# Substitutions in a minibinder against a DinB-like protein

The target was a DinB-like domain-containing protein from Rubrivirga, possibly a single domain of it.

Target sequence: MTDPRIALLLHALDRSFDGTGWHGPTLVGATRGMDEDAASWRPAPDAHNAWEYVVHTAYWTYRVLRHVAEEPPAHFDEAGSNFFERPAEGRALADDLDRLRDWHYRLVEAVEAFDPERLDETAYDDYSFGDAIAGIAAHDAYHAGQIRLLRRLQGDL

Starting minibinder sequence: SPEYEGMTLSERIERLRELAEAGAPDDAIEQAFMSAFFAELRKNRKDLTYESIKALLEQLFDIVFR

Structure prediction before any mutation:
Amino acid sequence: MTDPRIALLLHALDRSFDGTGWHGPTLVGATRGMDEDAASWRPAPDAHNAWEYVVHTAYWTYRVLRHVAEEPPAHFDEAGSNFFERPAEGRALADDLDRLRDWHYRLVEAVEAFDPERLDETAYDDYSFGDAIAGIAAHDAYHAGQIRLLRRLQGDL
Amino acid sequence: SPEYEGMTLSERIERLRELAEAGAPDDAIEQAFMSAFFAELRKNRKDLTYESIKALLEQLFDIVFR
């Protein structure tokens, strides 16, 4: 039997990522059909591109997974934190999108197995485990909107 | 974040609207968005419902992206 709060968190994660969406696109929907030219486009020289936001959202899913999983992953896909420059030698957009999906579904599996009595316990700083998981749903929704906006500005949509 | 300390949800939402309308830097808008979301979450942790999360996210999303 699935605890009601666990079910709510799983539903929220799904809506932001590959489900029905909240009010804008899902993260999968926002990246659908995006090629490397569109992903690399920057609205200004020092602005992030959509590709960097793909890796950024994967990174924060990984960071929360480290707190939630019974067996935390030791490493992200590359050294560093928060933002990862793209394009980069040896990195392909298709691979980064695959990794985004892999981190997401690993988090889903960890949340499915999570002890619901611990949801109000502190995960890090003053965030509970419940806060951290729900925060990924909001963060994914935000960056899905942002990626769609970037693609519209570039003319890819 | 210290700049949002003591703000109500309504004040955080108004701050987000001001930043979005002003065309503030992307990081500032994201921070305001997440600040408003976490403020409601922390206040109502044990009373969270799907409808409350949905209503909040839809409101915040529309401010930024519509």
């Amino acid at each position: 039997m699935t605890d009601p709060r666990i079910a709510l968190l799983l539903h929220a994660l799904d809506r932001s990522f590959d489900g029905t969406g909240w009010h804008g696109p899902t993260l999968v929907g926002a990246t659908r059909g995006m090629d490397e030219d569109a992903a690399s486009w920057r609205p200004a020289p020092d602005a992030h591109n959509a590709w960097e936001y793909v890796v950024h959202t994967a990174y924060w899913t990984y960071r929360v997974l480290r707190h939630v999983a019974e067996e935390p992953p030791a490493h992200f896909d590359e050294a560093g934190s928060n933002f990862f420059e793209r394009p980069a030698e040896g990195r392909a957009l298709a691979d980064d999108l695959d990794r985004l999906r892999d981190w997401h579904y690993r988090l889903v599996e960890a949340v499915e197995a999570f002890d619901p009595e611990r949801l109000d316990e502190t995960a890090y700083d003053d965030y509970s485990f419940g806060d951290a998981i729900a925060g990924i749903a909001a963060h994914d929704a935000y960056h899905a909107g942002q990626i769609r906006l970037l693609r519209r500005l570039q003319g890819d949509l | 974040s210290p700049e949002y300390e003591g703000m109500t949800l309504s004040e955080r939402i108004e701050r987000l609207r001001e930043l979005a309308e002003a065309g503030a830097p992307d990081d500032a808008i994201e921070q305001a968005f997440m600040s408003a979301f976490f403020a409601e979450l922390r206040k109502n942790r044990k009373d969270l419902t799907y409808e409350s999360i949905k209503a909040l996210l839809e409101q915040l999303f529309d401010i930024v992206f519509r």

All structures and effects on binding described here are computed estimates, presumably reasonable but not measured.

## 1. Variant E30L

Predicted affinity was far lower with E30L. In the starting design, Glu30 of binder helix 2 formed hydrogen bonds to target His139 and His143 and lay against target Tyr142. With leucine, the binder could not be placed reliably on the target. A hydrocarbon side chain cannot accept hydrogen bonds, so the histidines probably lost an important partner.

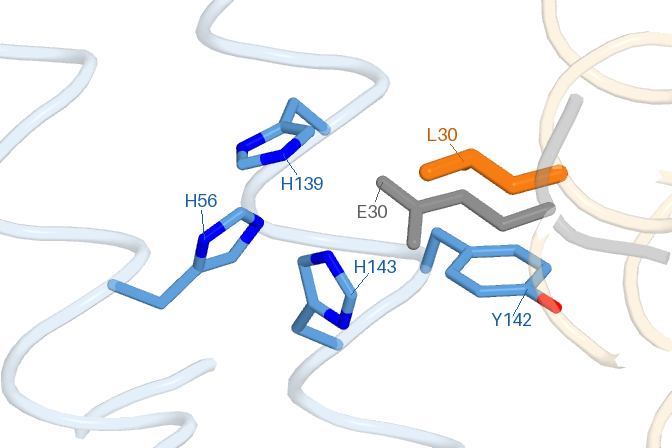
E30L near target His56, His139, Tyr142 and His143, with the old side chain in gray, the new one in orange and target residues in blue. Only one of the repeated predictions is pictured each time, with dashes for its possible hydrogen bonds; some don't hold up in repeat predictions, and the text doesn't count them.

## 2. Variant D26P/F65Y

The calculation strongly disfavored D26P/F65Y. Binder Asp26, in helix 2, had only grazed target Tyr53, Tyr142 and Gln146, whereas binder Phe65, in helix 3, rested against target Tyr142, Gly145 and Gln146. The variant had no dependable binding geometry. Proline restricts the backbone and tyrosine adds a polar hydroxyl, and either could have been responsible.

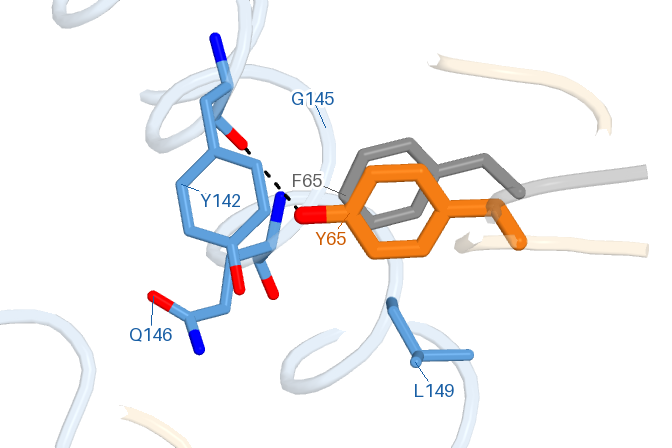
F65Y beside target Tyr142, Gly145, Gln146 and Leu149.

## 3. Variant E30Q/T49S

E30Q/T49S was expected to reduce affinity greatly, and its position on the target was uncertain. Thr49, in a binder loop, had made only marginal contact with target Leu8, so suspicion fell mainly on the other substitution. Glutamine keeps the length of glutamate but lacks its charge, which the target histidines may require. The pairing left this unproven.

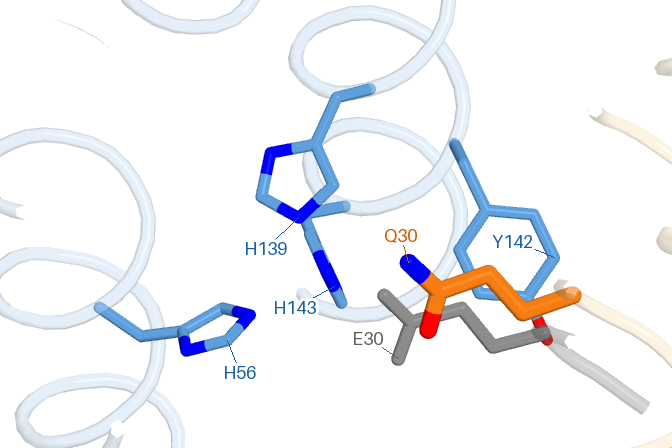
E30Q near target His56, His139, Tyr142 and His143.

## 4. Variant F33I

F33I gave a much lower predicted affinity. The ring of Phe33, in binder helix 2, had covered target Ala138 and Tyr142, and no convincing complex emerged without it. Isoleucine is also hydrophobic, but it is smaller and branches near the backbone, so it probably could not replace the broad aromatic face.

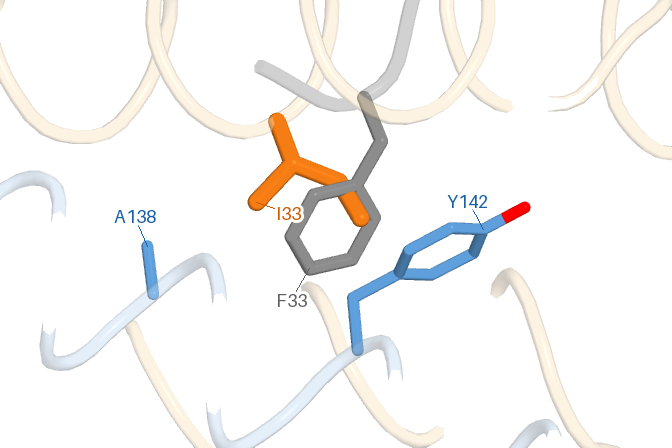
F33I beside target Ala138 and Tyr142.

## 5. Variant I29N/F65Q

I29N/F65Q was heavily disfavored by the calculation and yielded no trustworthy arrangement of the two proteins. Ile29, in binder helix 2, had merely brushed target Tyr142, while binder Phe65 sat against that residue and target Gly145 and Gln146. Replacing the ring with a flexible polar amide seemed the likelier cause, although both substitutions removed hydrophobic surface.

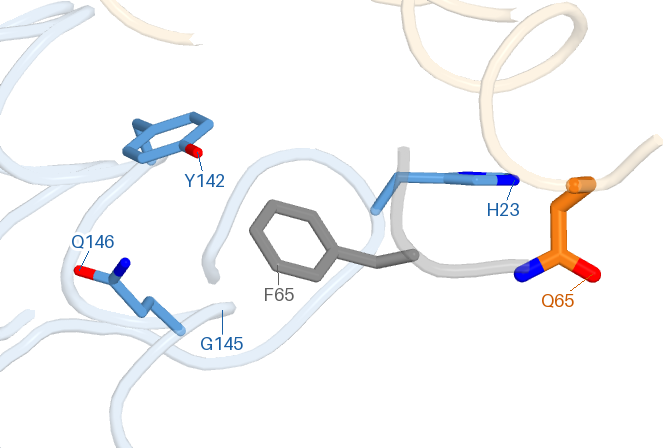
F65Q, laid onto the earlier design's pose, with target His23, Tyr142, Gly145 and Gln146.

## 6. Variant F37P/F65R

Predicted affinity fell sharply with F37P/F65R, and the binding mode was unresolved. Phe37, in binder helix 2, had lain over target Ala134 and Ala138. Proline removed that ring and, lacking a backbone NH, may have distorted the helix. Arginine put a charge where binder Phe65 had offered a nonpolar face to target Tyr142 and Gly145. Either substitution might have sufficed.

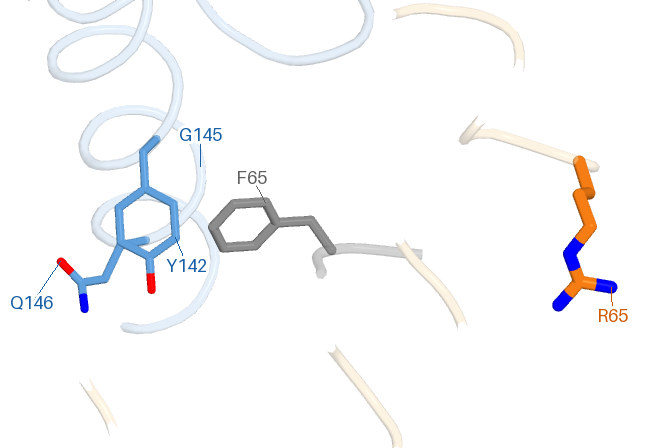
F65R, laid onto the earlier design's pose, with target Tyr142, Gly145 and Gln146.

## 7. Variant L57F/F61Y

L57F/F61Y left predicted affinity essentially unchanged. Both positions lay in binder helix 3. Phe57 kept the leucine's contacts with target Trp22 and Ala138 and also reached His23 and Ala141. Tyr61 stayed against target Gly24 and Gly145 and added His23.

Elsewhere, binder Tyr50 gained contact with target Ala12 but lost its hydrogen bond to Arg15, and binder Phe33 lost contact with target Ala138. Gains and losses may have canceled. The starting sequence remained the best design so far.

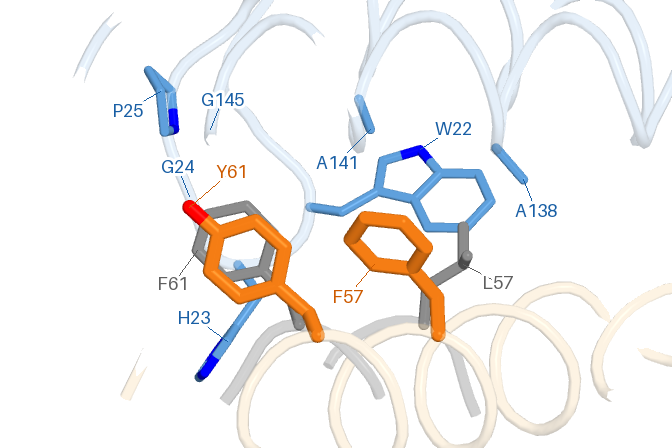
L57F/F61Y among target Trp22, His23, Gly24, Ala138, Ala141 and Gly145.

## 8. Variant F38H/Y50W

F38H/Y50W was expected to enhance affinity, and it became the best design so far. In binder helix 2, His38 kept the phenylalanine's contacts with target Tyr127 and Asp131, gave up Gly135, and formed a hydrogen bond to the Asp131 backbone. In helix 3, Trp50 lay against target His11, Ala12 and Arg15. Tyr50 had instead touched His11, Arg15 and Trp22, with a hydrogen bond to Arg15.

Binder Arg42 and Glu58 also gained hydrogen bonds to the backbone of target Asp126 and His23, respectively, and target Trp22 exchanged contact with binder Ile53 for contact with binder Phe61. A polar ring may have suited the surroundings of Asp131, and the broad indole may have covered the target helix better, but their contributions could not be separated. Both substitutions were carried forward.

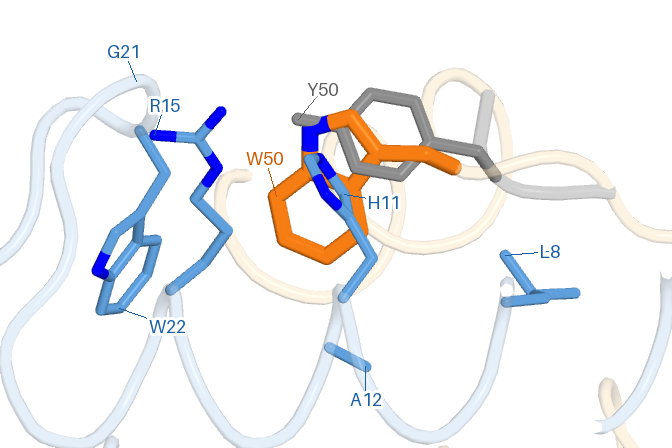
Y50W near target Leu8, His11, Ala12, Arg15 and Trp22.

## 9. Variant E30V/R45V

Relative to the best design so far, E30V/R45V had a far lower predicted affinity. Binder Glu30 had made hydrogen bonds to target His139, His143 and Tyr142, the last involving backbone. Arg45, in a binder loop, had formed a hydrogen bond to target Ser128 and a salt bridge to Asp131. Valine side chains can make none of these interactions, which plausibly explained why no reliable complex was obtained.

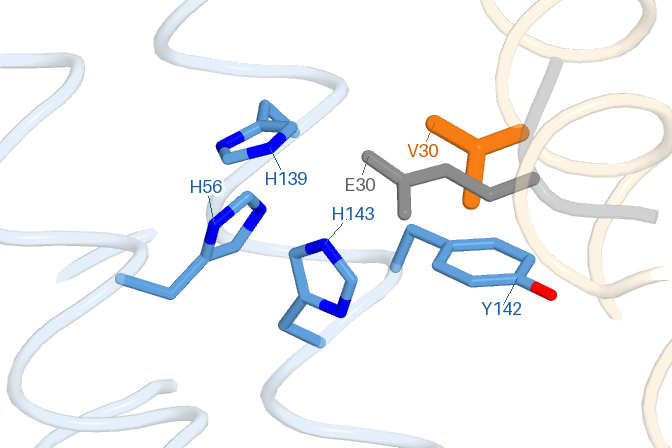
E30V near target His56, His139, Tyr142 and His143.

## 10. Variant F65Y

On its own, F65Y was strongly disfavored by the calculation. Binder Tyr65 retained the contacts with target Tyr142, Gly145 and Gln146 and even added hydrogen bonds to the backbone of Tyr142 and Gln146. However, binder Glu58 lost its hold on target His23, and binder Arg42 lost its hydrogen bond to the backbone of target Asp126. Accommodating the hydroxyl may have shifted the binder, so that a local gain cost contacts elsewhere.

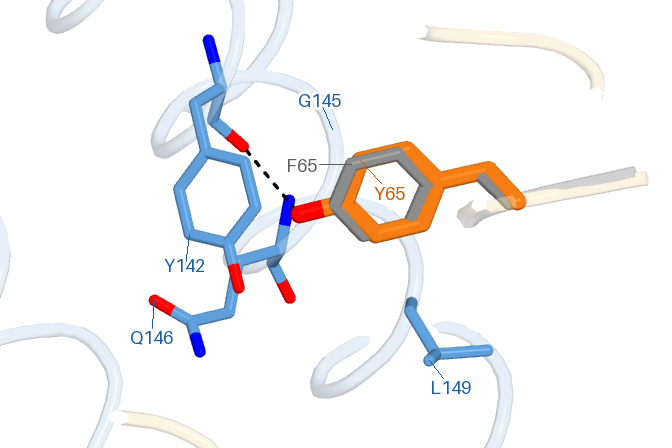
F65Y beside target Tyr142, Gly145, Gln146 and Leu149.

## 11. Variant M34T/L41A

A large reduction in affinity was expected from M34T/L41A, whose placement on the target was doubtful. In binder helix 2, Met34 had stretched across target Gly135, Ala138 and His139, and Leu41 had met target Ala134. Glycine and alanine project little from a helix, so the binder must supply the bulk. Threonine, alanine or both were probably too short.

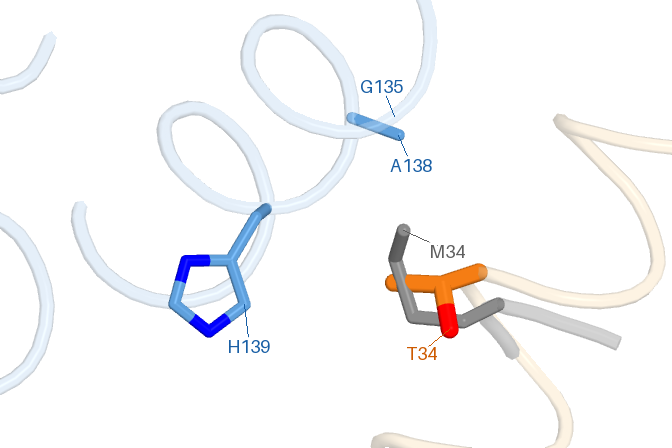
M34T beside target Gly135, Ala138 and His139.

## 12. Variant L57W/F61V

Predicted affinity was much lower for L57W/F61V, and no credible bound structure was found. Binder Leu57 had sat between target Trp22 and Ala138, while binder Phe61 spanned target Trp22, Gly24, Pro25 and Gly145. Since L57F/F61Y had been tolerated, tryptophan may have exceeded the available room, valine may have left a gap, or both.

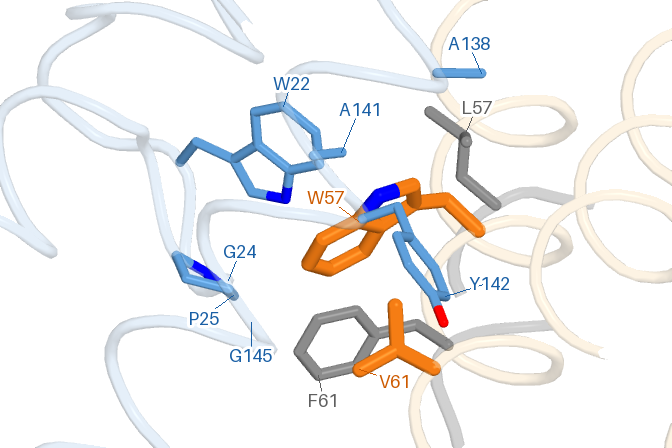
L57W/F61V among target Trp22, Gly24, Pro25, Ala138, Ala141 and Gly145.

## 13. Variant I29Q

I29Q made no appreciable difference to predicted affinity and was not retained. Binder Ile29 leaned on target Tyr142 in the best design so far, whereas glutamine hardly reached it. The contact therefore seemed dispensable. This tolerance of a polar amide also suggested that the earlier result for I29N/F65Q owed more to the loss of binder Phe65.

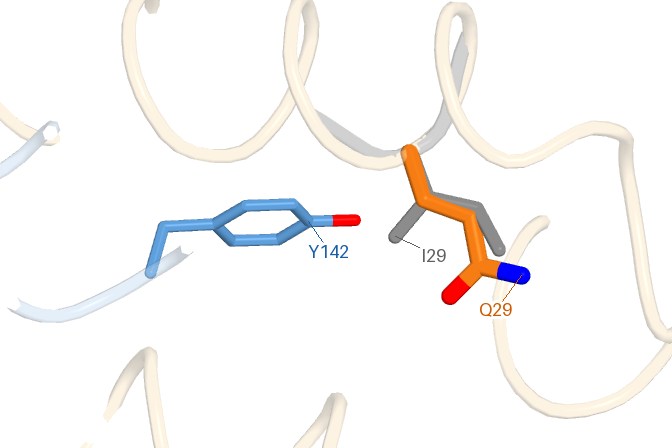
I29Q beside target Tyr142.

## 14. Variant I53M

Predicted affinity was higher with I53M, and this variant became the best design so far. Met53, in binder helix 3, touched target Leu8 just as isoleucine had, so the contacts did not explain the gain. The flexible, unbranched side chain may have fitted more closely, or methionine's greater helix propensity may have helped.

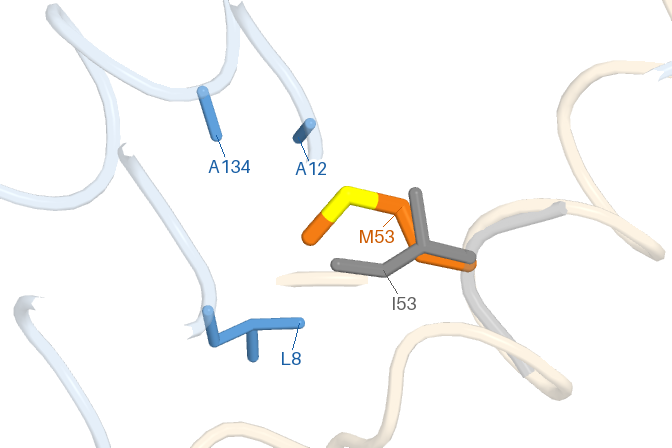
I53M near target Leu8, Ala12 and Ala134.

## 15. Variant D26N

D26N was expected to reduce affinity and was set aside. In the best design so far, binder Asp26 formed a hydrogen bond to target Tyr53, but asparagine only skimmed Tyr53, Tyr142 and Gln146. Binder Phe65 also lost contact with target Leu149, although binder Arg45 gained a salt bridge to target Asp120. The neutral amide was probably a poorer acceptor for the tyrosine hydroxyl than the carboxylate.

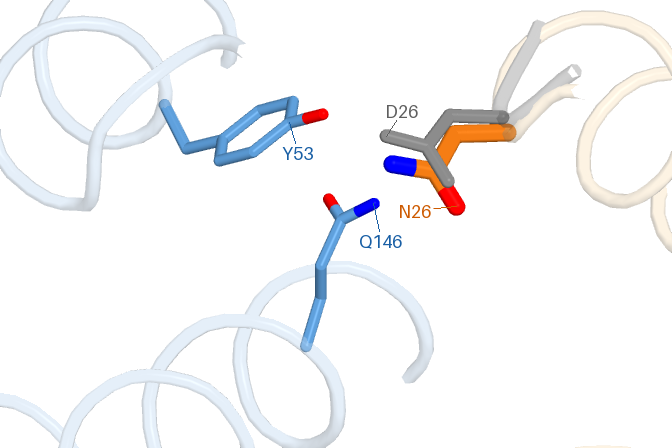
D26N near target Tyr53 and Gln146.

## 16. Variant H38S

The calculation disfavored H38S by a wide margin. Binder His38 had rested against target Tyr127 and Asp131, whereas serine made no persistent contact with the target. Binder Phe65 again lost contact with target Leu149. Phenylalanine and histidine had both reached Tyr127 and Asp131, suggesting that position 38 needed the bulk of a ring and that polarity alone was insufficient.

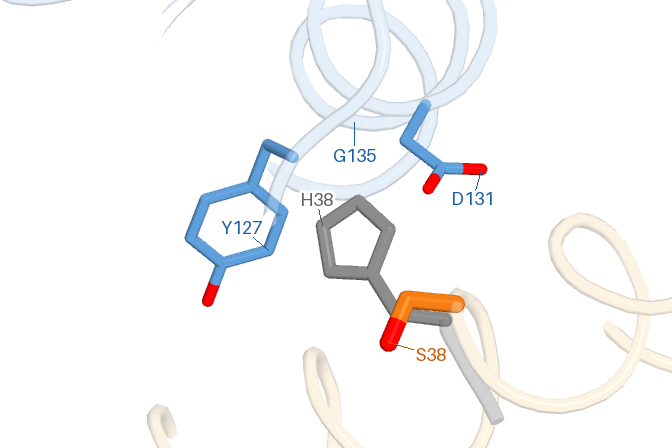
H38S near target Tyr127, Asp131 and Gly135.

## What the predictions favored

The best design overall carried F38H/Y50W/I53M. Its interface was modelled with confidence, and its predicted affinity was far higher than that of the starting design.

Final sequence: SPEYEGMTLSERIERLRELAEAGAPDDAIEQAFMSAFHAELRKNRKDLTWESMKALLEQLFDIVFR

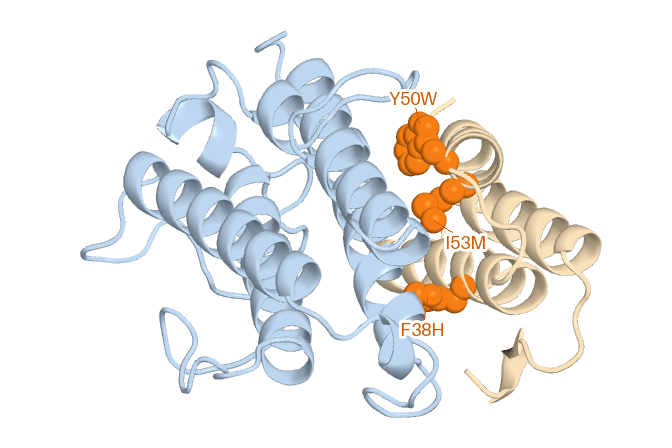
The whole final complex, with the target in pale blue, the binder in pale orange and side chains that differ from the start as orange spheres.

The predictions favored a hydrophobic center, in which binder Phe33, Met34, Phe37, Leu41, Leu57, Phe61 and Phe65 covered the target helix from Ala134 to Leu149 and the loop from Trp22 to Pro25. The clearest preferences were for phenylalanine over isoleucine at binder position 33 and over tyrosine at 65. The calculation also favored methionine at 53, against target Leu8, and the combination of histidine at 38, against target Tyr127 and Asp131, with tryptophan at 50, against target His11, Ala12 and Arg15.

Around this center, the predictions favored binder carboxylates: Glu30 for target His139 and His143, and Asp26 for target Tyr53. Binder Arg42 and Arg45 complemented the acidic patch at target Asp126 and Asp131, and binder Glu58 and Asp62 formed hydrogen bonds to target His23, although none of these was tested alone. Binder position 29 tolerated glutamine, and positions 57 and 61 accepted phenylalanine and tyrosine together.

The calculations argued against neutralizing binder Asp26 or Glu30, shrinking the side chain at 38, or adding polarity at 65. On the less direct evidence of paired substitutions, they also discouraged proline in helix 2 and short side chains in the hydrophobic center.